# Reading a Binder Interface on a Putative Bacterial Zinc Protease Domain

The surface this binder covers is a mixed one: strands and loops that offer greasy patches, several prolines, and a generous scattering of arginines. It belongs to a putative ATP-dependent zinc protease domain-containing protein from a bacterium, and the sequence shown may be one domain of it. The binder is a small helical protein of 77 residues. Both the structures and the binding outcomes here are computed from models of the two proteins together; none is measured.

Target: MASGERGRDLPSLGWKERVGLPAWGLALKALVDPVSALSTLAVERIERVGRLRDEEGRLRLVLRLEVPVGRGRQRVKQVYAFYRRRTRLGEGLGDCVVVRTALALGEQLWEGELALVPSRRQYFLHLGRADLVGRFRVDPARVYAHPLRRRAFQPSPLLPLPETDKAAG

Starting binder: MLKLLLEMKKELEKEVEKSKNKKKYEKDFDKFIKELDKIIEEIEINAPDEKDKKYQILIAKAIRLVNYIGYFIALND

Predicted complex (target, then binder):
Amino acid sequence: MASGERGRDLPSLGWKERVGLPAWGLALKALVDPVSALSTLAVERIERVGRLRDEEGRLRLVLRLEVPVGRGRQRVKQVYAFYRRRTRLGEGLGDCVVVRTALALGEQLWEGELALVPSRRQYFLHLGRADLVGRFRVDPARVYAHPLRRRAFQPSPLLPLPETDKAAG
Amino acid sequence: MLKLLLEMKKELEKEVEKSKNKKKYEKDFDKFIKELDKIIEEIEINAPDEKDKKYQILIAKAIRLVNYIGYFIALND
């Protein structure tokens, strides 16, 4: 196991950052939220639309999500995600659907889980401790310290394209 | 799921038309859309049964391609 992951060596995020969701074709402004255990995403609607096999070959329920991506004209984007489980965000709170998707921030790309919550006024995506610990430090004096990179578009183990034909390509 | 994929393709084409970099990446977008169309055609001709493993693999591949194109647009403004 690599021992190079130390707190002072981790990149520092501002209190808000731009986060890519490459498997959904989105980039959103995110609040960096170490108070919450899980990352959360505001959605306007969740709809069950069928089943498909994931990268591991397992048949999974597919959800259509309406994700708010702007203000003014009530802009939403429809995205499709695999259902993972339900969870509760705290005592007395209702159940939330959890989905798993690729997250990109600066030069990092990883698989995260997003608990889906009712709409918010702004910062529709919050990054919680599950996606921060061991990966980032937080600097409350900064904003947008890590612009998204084109590298997140490249085929990779975290961007689920079949590796059926990679000759000379 | 094919109906869903076709809806996603229609929305993607709208996003391409609205892209600030539409003209700059016109050849790339044309290539991506042609690749998507090939997958859709393969589904329609060779894997019409939604329960078929080949159908499910091809649908998932097409959805991933649609989303990669959308992300390409989002990154390049």

In the starting model, the binder's third helix does much of the work. Its Tyr71 lies against target Gly20, Leu21, Pro22, Gly25, Leu26 and Phe153, while Asn67 hydrogen-bonds to the backbone of target Ala23. The first helix adds charge pairs, Glu7 with target Arg64 and Glu15 with target Lys77. Each candidate below changes one or two residues of the running best, which at first is this starting binder.

## 1. Phenylalanine 32 to asparagine, tyrosine 71 to aspartate

If phenylalanine 32 to asparagine and tyrosine 71 to aspartate went into the binder together, would the complex with the target be more or less stable?

Result: Less stable, by prediction, so the running best stands. Phe32, on the second helix, rests against target Phe153, and Tyr71, on the third, fills the patch from target Gly20 to Leu26 and also meets Phe153. The model gives no trustworthy placement for either new side chain. A likely reason is that two aromatic rings give way to small polar or charged groups on a greasy surface. The pair doesn't show which loss matters more.

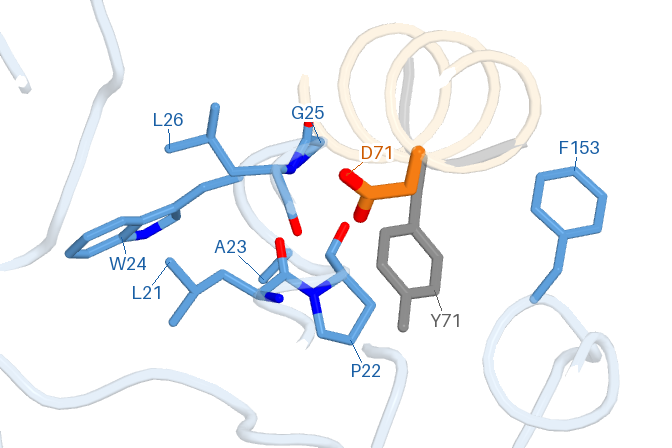
Close-up of tyrosine 71 to aspartate, laid onto the earlier design's pose, with the old side chain gray, the new one orange and target residues blue, among them Leu21, Pro22, Leu26 and Phe153. These views use one predicted model apiece and draw its polar contacts as dashes; only those that persist from model to model count as bonds in the text.

## 2. Glutamate 7 to methionine, arginine 64 to leucine

In which direction do glutamate 7 to methionine and arginine 64 to leucine, made together, push binding?

Result: Downward, the prediction says, and the running best is unchanged. Glu7, on the first helix, forms a salt bridge with the target's own Arg64. The binder's Arg64, on the third helix, sits against target Pro160. Where methionine and leucine would settle is uncertain in the model. Methionine has no charge to offer target Arg64, which may account for some of the loss, though the leucine could contribute too.

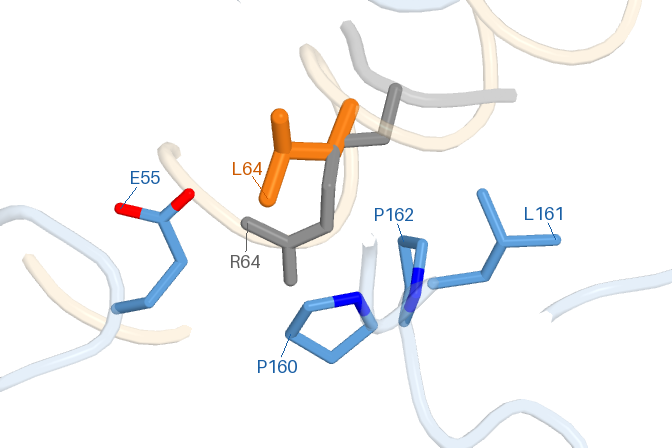
Close-up of arginine 64 to leucine on the binder, with target residues Glu55, Pro160, Leu161 and Pro162.

## 3. Methionine 1 to tyrosine, leucine 75 to tyrosine

Does the binder bind the target better with methionine 1 to tyrosine and leucine 75 to tyrosine?

Result: No, it is predicted to bind worse, and the running best stays. Met1, in the loop at the start of the chain, touches target Leu52 and Val62. Leu75, near the end of the third helix, touches target Leu148. Neither tyrosine has a dependable modelled position. Perhaps the larger, more polar side chains suit these greasy contacts less well, but the two mutations cannot be told apart.

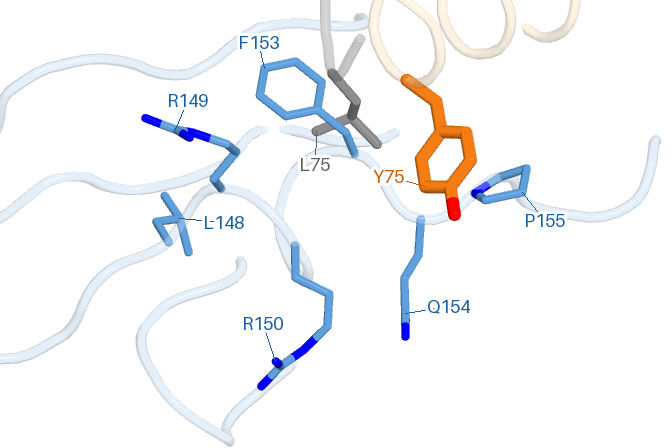
Close-up of leucine 75 to tyrosine, with target residues Leu148, Arg149, Arg150, Phe153, Gln154 and Pro155.

## 4. Tyrosine 25 to histidine, tyrosine 71 to valine

With respect to the target, would you kindly let me know whether the variant with tyrosine 25 to histidine and tyrosine 71 to valine is predicted to be an improvement on the running best?

Result: No, a step backward, and it is not carried forward. On the second helix, Tyr25 hydrogen-bonds to target Arg150; Tyr71 covers the broad patch met in the first candidate. The new contacts are unresolved. Valine is greasy but much smaller than tyrosine, so it probably covers less of that patch. How much the histidine costs remains open.

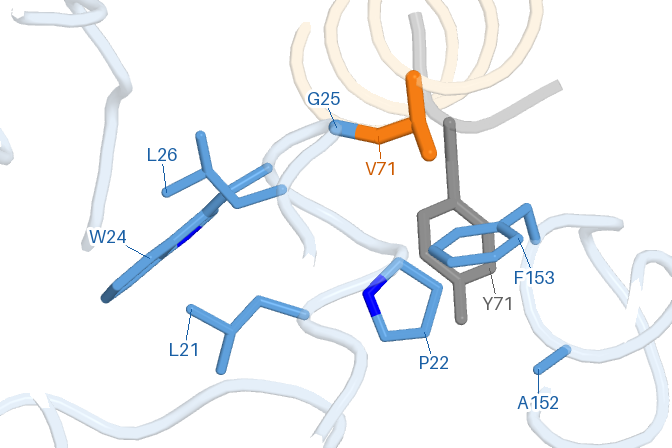
Close-up of tyrosine 71 to valine, with target residues Leu21, Pro22, Trp24, Gly25, Leu26, Ala152 and Phe153.

## 5. Arginine 64 to lysine

If arginine 64 to lysine went into the binder, would the complex with the target be more or less stable?

Result: About equally stable, by prediction; the running best keeps its arginine. In the model, Arg64 leans on target Pro160, whereas Lys64 makes a salt bridge with target Glu55. Both side chains are long and positively charged, which may be why one contact can replace the other at little net cost or gain.

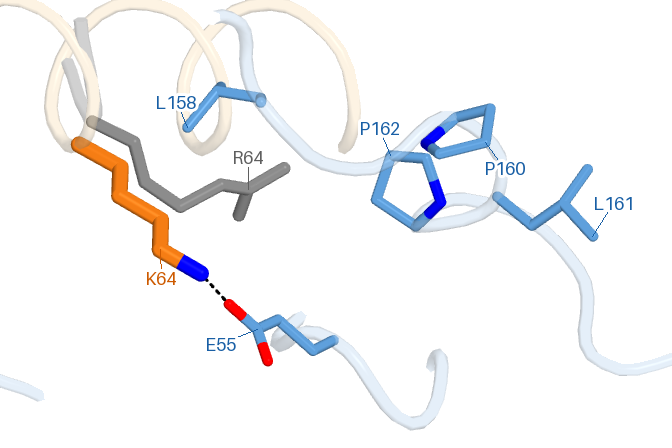
Close-up of arginine 64 to lysine, with target residues Glu55, Leu158, Pro160, Leu161 and Pro162.

## 6. Phenylalanine 32 to tryptophan, arginine 64 to lysine

In which direction do phenylalanine 32 to tryptophan and arginine 64 to lysine, made together, push binding?

Result: Upward, according to the prediction, and this candidate becomes the running best. Residue 32 moves from target Phe153 to target Pro155, and Lys64 again pairs with target Glu55. Elsewhere, Tyr68 also reaches Pro155, and Leu75 gains contact with target Arg150, including a hydrogen bond from its backbone. Since the lysine alone changed little, the gain points to the tryptophan, or to the two together. Tryptophan's large aromatic surface plausibly suits a proline.

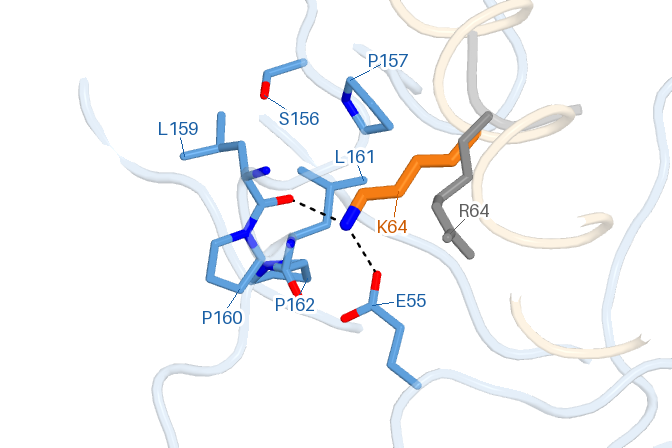
Close-up of arginine 64 to lysine in this pair, with target residues Glu55, Ser156, Pro157, Leu159, Pro160, Leu161 and Pro162.

## 7. Leucine 4 to phenylalanine, tyrosine 71 to arginine

Does the binder bind the target better with leucine 4 to phenylalanine and tyrosine 71 to arginine?

Result: No, it is predicted to be far worse, and the running best holds. Leu4, on the first helix, sits against target Tyr80, while Tyr71 still covers its patch around target Leu21, Pro22 and Phe153. The model cannot place the replacements with confidence. Arginine brings a positive charge to a largely greasy patch, a probable handicap, although the phenylalanine is not cleared of blame.

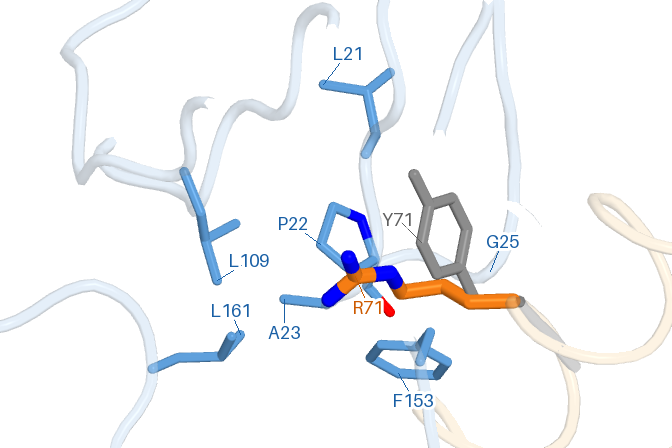
Close-up of tyrosine 71 to arginine, laid onto the earlier design's pose, with target residues Leu21, Pro22, Ala23, Gly25, Leu109, Phe153 and Leu161.

## 8. Phenylalanine 72 to tyrosine

With respect to the target, would you kindly let me know whether the phenylalanine 72 to tyrosine variant is predicted to be an improvement on the running best?

Result: No, a step backward, so Phe72 stays. This third-helix residue lies against target Phe153 and Pro155. The contacts of the new tyrosine are not reliably modelled. The mutation keeps the ring and adds a hydroxyl, so the added polarity is the likeliest cost beside two greasy target residues.

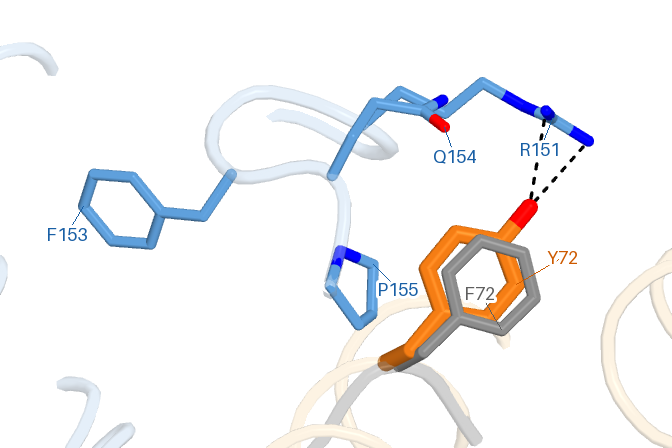
Close-up of phenylalanine 72 to tyrosine, with target residues Arg151, Phe153, Gln154 and Pro155.

## 9. Methionine 1 to valine, tyrosine 71 to phenylalanine

If methionine 1 to valine and tyrosine 71 to phenylalanine went into the binder, would the complex with the target be more or less stable?

Result: Less stable, by prediction, and neither mutation is kept. Met1 now touches target Leu52 alone, and Tyr71 keeps its wide patch. No firm contacts can be read for the new side chains. Valine is shorter than methionine and may reach Leu52 less well. What phenylalanine does at position 71 is not separated here, and no hydrogen bond from Tyr71 is seen that would explain a loss.

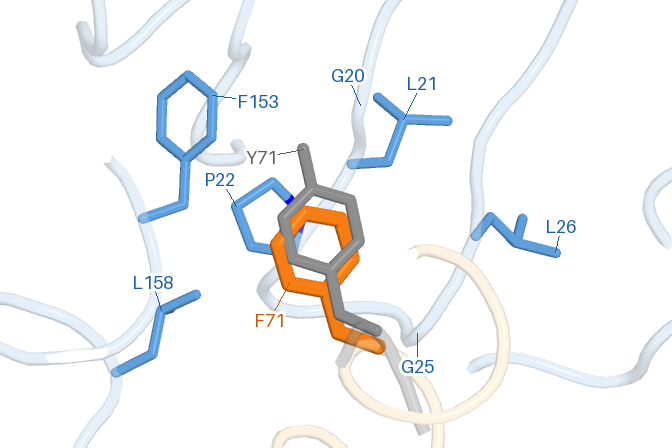
Close-up of tyrosine 71 to phenylalanine, with target residues Gly20, Leu21, Pro22, Gly25, Leu26, Phe153 and Leu158.

## 10. Methionine 1 to glutamate

In which direction does methionine 1 to glutamate push binding?

Result: Downward, as predicted, and Met1 remains. The residue being replaced meets target Leu52, and the glutamate has no settled position in the model. With only one mutation, the loss belongs to this site. A negative charge is probably a poor exchange for a greasy side chain next to a leucine.

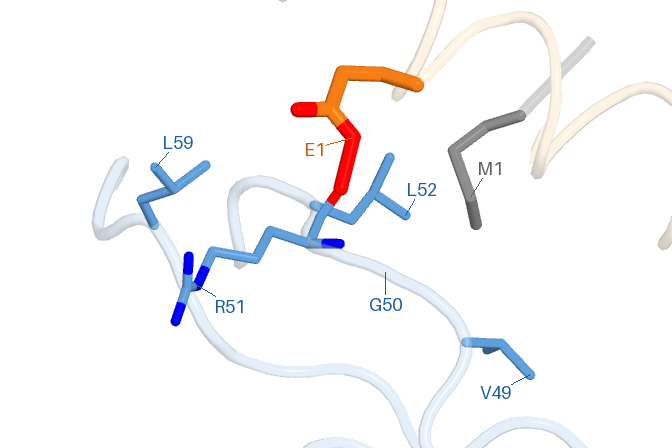
Close-up of methionine 1 to glutamate, with target residues Val49, Gly50, Arg51, Leu52 and Leu59.

## 11. Glutamate 15 to glutamine, phenylalanine 72 to valine

Does the binder bind the target better with glutamate 15 to glutamine and phenylalanine 72 to valine?

Result: No, worse in the prediction; the running best is untouched. Glu15, on the first helix, has only a marginal contact with target Lys77 at this stage, whereas Phe72 sits firmly against target Phe153 and Pro155. The replacements' own contacts are unclear. Valine lacks the aromatic ring and is smaller, which may weaken that contact, but the lost charge at position 15 could also count.

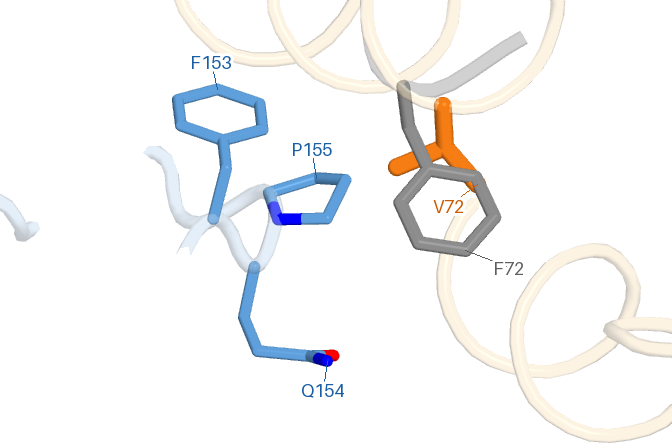
Close-up of phenylalanine 72 to valine, laid onto the earlier design's pose, with target residues Phe153, Gln154 and Pro155.

## 12. Lysine 53 to serine, asparagine 67 to aspartate

With respect to the target, would you kindly let me know whether the variant with lysine 53 to serine and asparagine 67 to aspartate is predicted to be an improvement on the running best?

Result: No, a large step backward, and it is set aside. Both residues are on the third helix. Lys53 lies along target Arg53, and Asn67 hydrogen-bonds to the backbone of target Ala23 while touching Ala23 and Trp24. The model leaves the new side chains unresolved. Aspartate is close to asparagine in size but charged, so charge may be what this spot tolerates poorly. The serine's share is unknown.

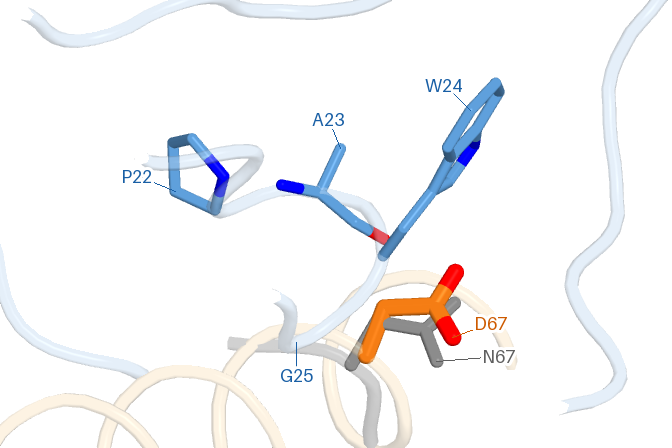
Close-up of asparagine 67 to aspartate, with target residues Pro22, Ala23, Trp24 and Gly25.

## 13. Leucine 65 to phenylalanine, leucine 75 to tryptophan

If leucine 65 to phenylalanine and leucine 75 to tryptophan went into the binder, would the complex with the target be more or less stable?

Result: More stable, by prediction, and both mutations enter the running best. Residue 65 trades target Pro155 and Pro157 for Pro155 and Ser156. Residue 75 keeps target Leu148 and Arg150, gains Arg149, and gives up Phe153 and its backbone hydrogen bond to Arg150. Elsewhere, Gln56 hydrogen-bonds to target Arg53 and Ile57 reaches Glu55, though Lys53 comes near the like-charged Arg53. Larger aromatic side chains may cover more surface, but the pair does not say which one helps.

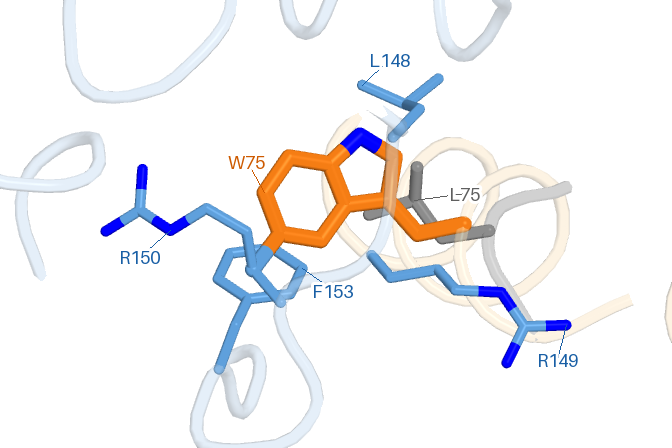
Close-up of leucine 75 to tryptophan, with target residues Leu148, Arg149, Arg150 and Phe153.

## 14. Tyrosine 71 to phenylalanine, phenylalanine 72 to tyrosine

In which direction do tyrosine 71 to phenylalanine and phenylalanine 72 to tyrosine, made together, push binding?

Result: Downward, and by a large margin in the prediction; the running best stays. Phe71 keeps nearly all the old contacts, losing target Leu21 and gaining Leu26. Tyr72 keeps target Pro155 but exchanges Phe153 for Gln154. That exchange fits the idea that a hydroxyl is unwelcome at position 72. Still, such modest changes in contact do not explain so large a drop.

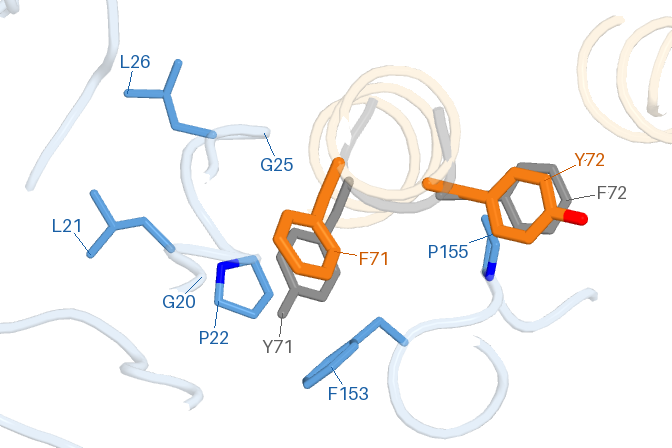
Close-up of tyrosine 71 to phenylalanine and phenylalanine 72 to tyrosine, with target residues Gly20, Leu21, Pro22, Gly25, Leu26, Phe153 and Pro155.

## 15. Phenylalanine 65 to leucine, glycine 70 to lysine

Does the binder bind the target better with phenylalanine 65 to leucine and glycine 70 to lysine?

Result: No, far worse by prediction, and the running best keeps both residues. Phe65 rests against target Pro155 and Ser156, and Gly70, also on the third helix, only grazes target Gly25. Neither replacement is placed convincingly. Lysine is long and charged where glycine has no side chain at all, so crowding is a plausible cause. The return to leucine at 65 may add to it.

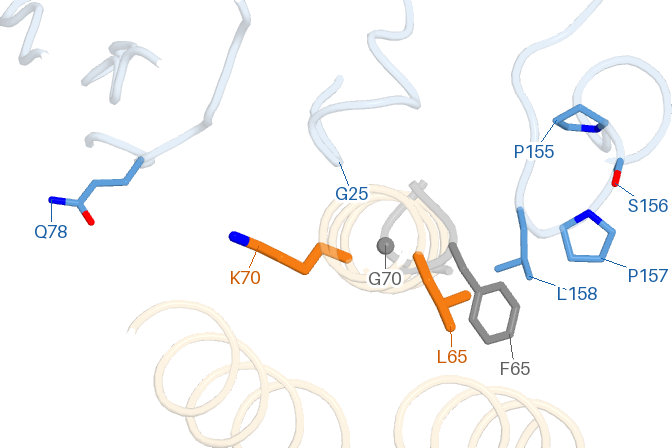
Close-up of phenylalanine 65 to leucine and glycine 70 to lysine, with target residues Gly25, Gln78, Pro155, Ser156, Pro157 and Leu158.

## 16. Alanine 60 to threonine

With respect to the target, would you kindly let me know whether the alanine 60 to threonine variant is predicted to be an improvement on the running best?

Result: No, a large step backward, and Ala60 is retained. This third-helix alanine sits against target Asp54 and Glu55. Threonine instead hydrogen-bonds to the backbone of target Arg53, yet the whole pose shifts: Ile59 gains target Leu52, while Ile57 loses Glu55 and Gly57. The bulkier side chain may not fit here without moving the binder, a cost the new hydrogen bond does not appear to repay.

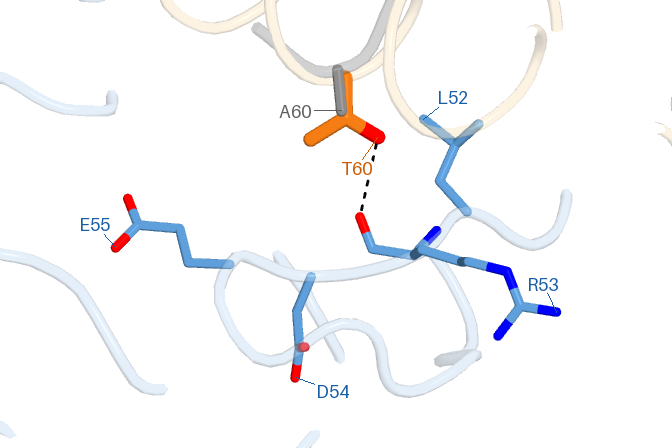
Close-up of alanine 60 to threonine, with target residues Leu52, Arg53, Asp54 and Glu55.

## 17. Lysine 18 to tyrosine, tyrosine 68 to glutamine

If lysine 18 to tyrosine and tyrosine 68 to glutamine went into the binder, would the complex with the target be more or less stable?

Result: More stable, by a large predicted margin, and the pair joins the running best. On the first helix, Lys18 has no lasting contact with the target, whereas Tyr18 lies against target Arg73. On the third, Tyr68 touches target Phe153, whereas Gln68 meets Pro155 and hydrogen-bonds to the backbone of Ser156. An aromatic ring is generally a better neighbor for arginine than a like-charged lysine, which may help. The glutamine may matter as much; the pair leaves credit undivided.

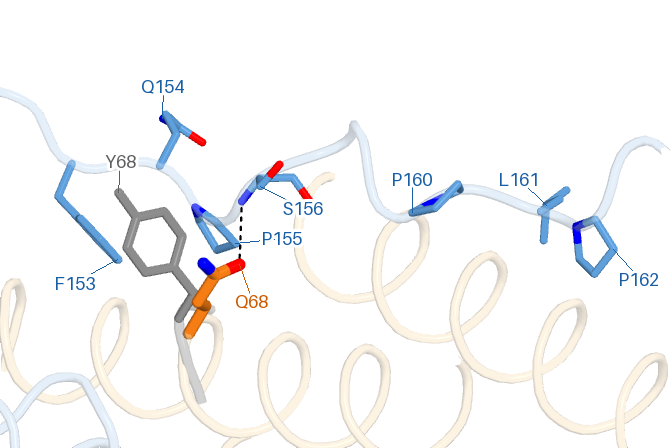
Close-up of tyrosine 68 to glutamine, with target residues Phe153, Gln154, Pro155, Ser156, Pro160, Leu161 and Pro162.

## 18. Tryptophan 75 to leucine

In which direction does tryptophan 75 to leucine push binding?

Result: Upward, the prediction says, and the leucine is carried forward. Trp75 touches target Leu148, Arg149 and Arg151; Leu75 keeps Leu148 and turns to Phe153, while Lys61 gains target Pro160. A compact greasy side chain probably suits Leu148 and Phe153 better than a bulky one spread over arginines. This restores the starting residue at 75, now in a binder changed elsewhere.

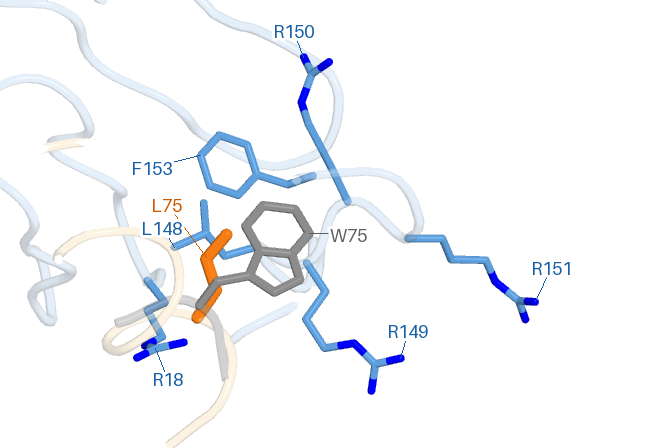
Close-up of tryptophan 75 to leucine, with target residues Arg18, Leu148, Arg149, Arg150, Arg151 and Phe153.

## The overall best

The last running best is the overall best, predicted to bind far better than the starting binder. It differs from it by Tyr18, Trp32, Lys64, Phe65 and Gln68.

Final binder: MLKLLLEMKKELEKEVEYSKNKKKYEKDFDKWIKELDKIIEEIEINAPDEKDKKYQILIAKAIKFVNQIGYFIALND

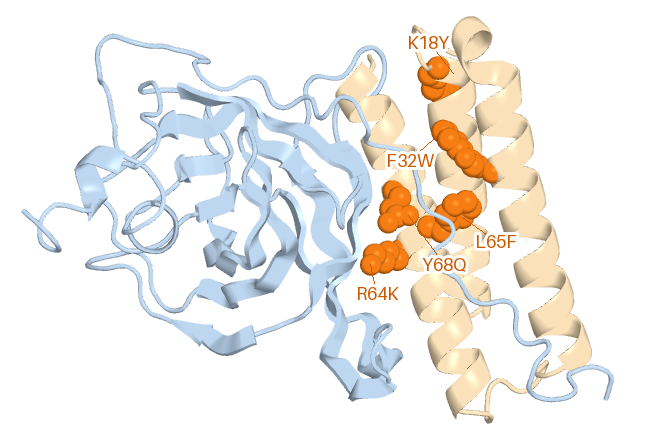
The whole final complex, with the target pale blue, the binder pale orange, and the side chains that differ from the start as orange spheres.

## What this target wants from a binder

The predictions favor a third helix that carries most of the interface. At position 71 they favor tyrosine, against target Leu21, Pro22, Leu26 and Phe153. Aspartate, valine, arginine and phenylalanine all came out worse there, though always alongside another mutation. At position 72 they favor phenylalanine against target Phe153 and Pro155: tyrosine alone was worse, and valine was worse in a pair. Asparagine 67, bonded to the backbone of target Ala23, looks worth keeping, with the caution that aspartate was tried only beside a second change.

Around target Pro155 and Ser156, the favored set is Trp32, Phe65 and Gln68, two large aromatics and one polar side chain. Each arrived with a partner, so their separate shares are uncertain. Position 75 favors a compact greasy residue: leucine beat tryptophan in a direct exchange, and tyrosine did poorly in a pair. Position 64 accepts either arginine or lysine, with lysine able to pair with target Glu55.

At the edges, the predictions favor a greasy methionine at position 1, near target Leu52, and clearly disfavor glutamate there. Tyrosine at position 18, against target Arg73, belongs to the pair with the large gain. Glutamate 15, which pairs with target Arg71 and Lys77 in the final model, is sensible to keep, though its value was never isolated.

What to avoid follows from the same evidence: charge set into the greasy patches, a hydroxyl added at position 72, and extra bulk where the helix runs close to the target. Threonine at position 60 shows that last risk most directly, and lysine at position 70 hints at it. A new hydrogen bond is no guarantee of a gain if making it moves the rest of the binder.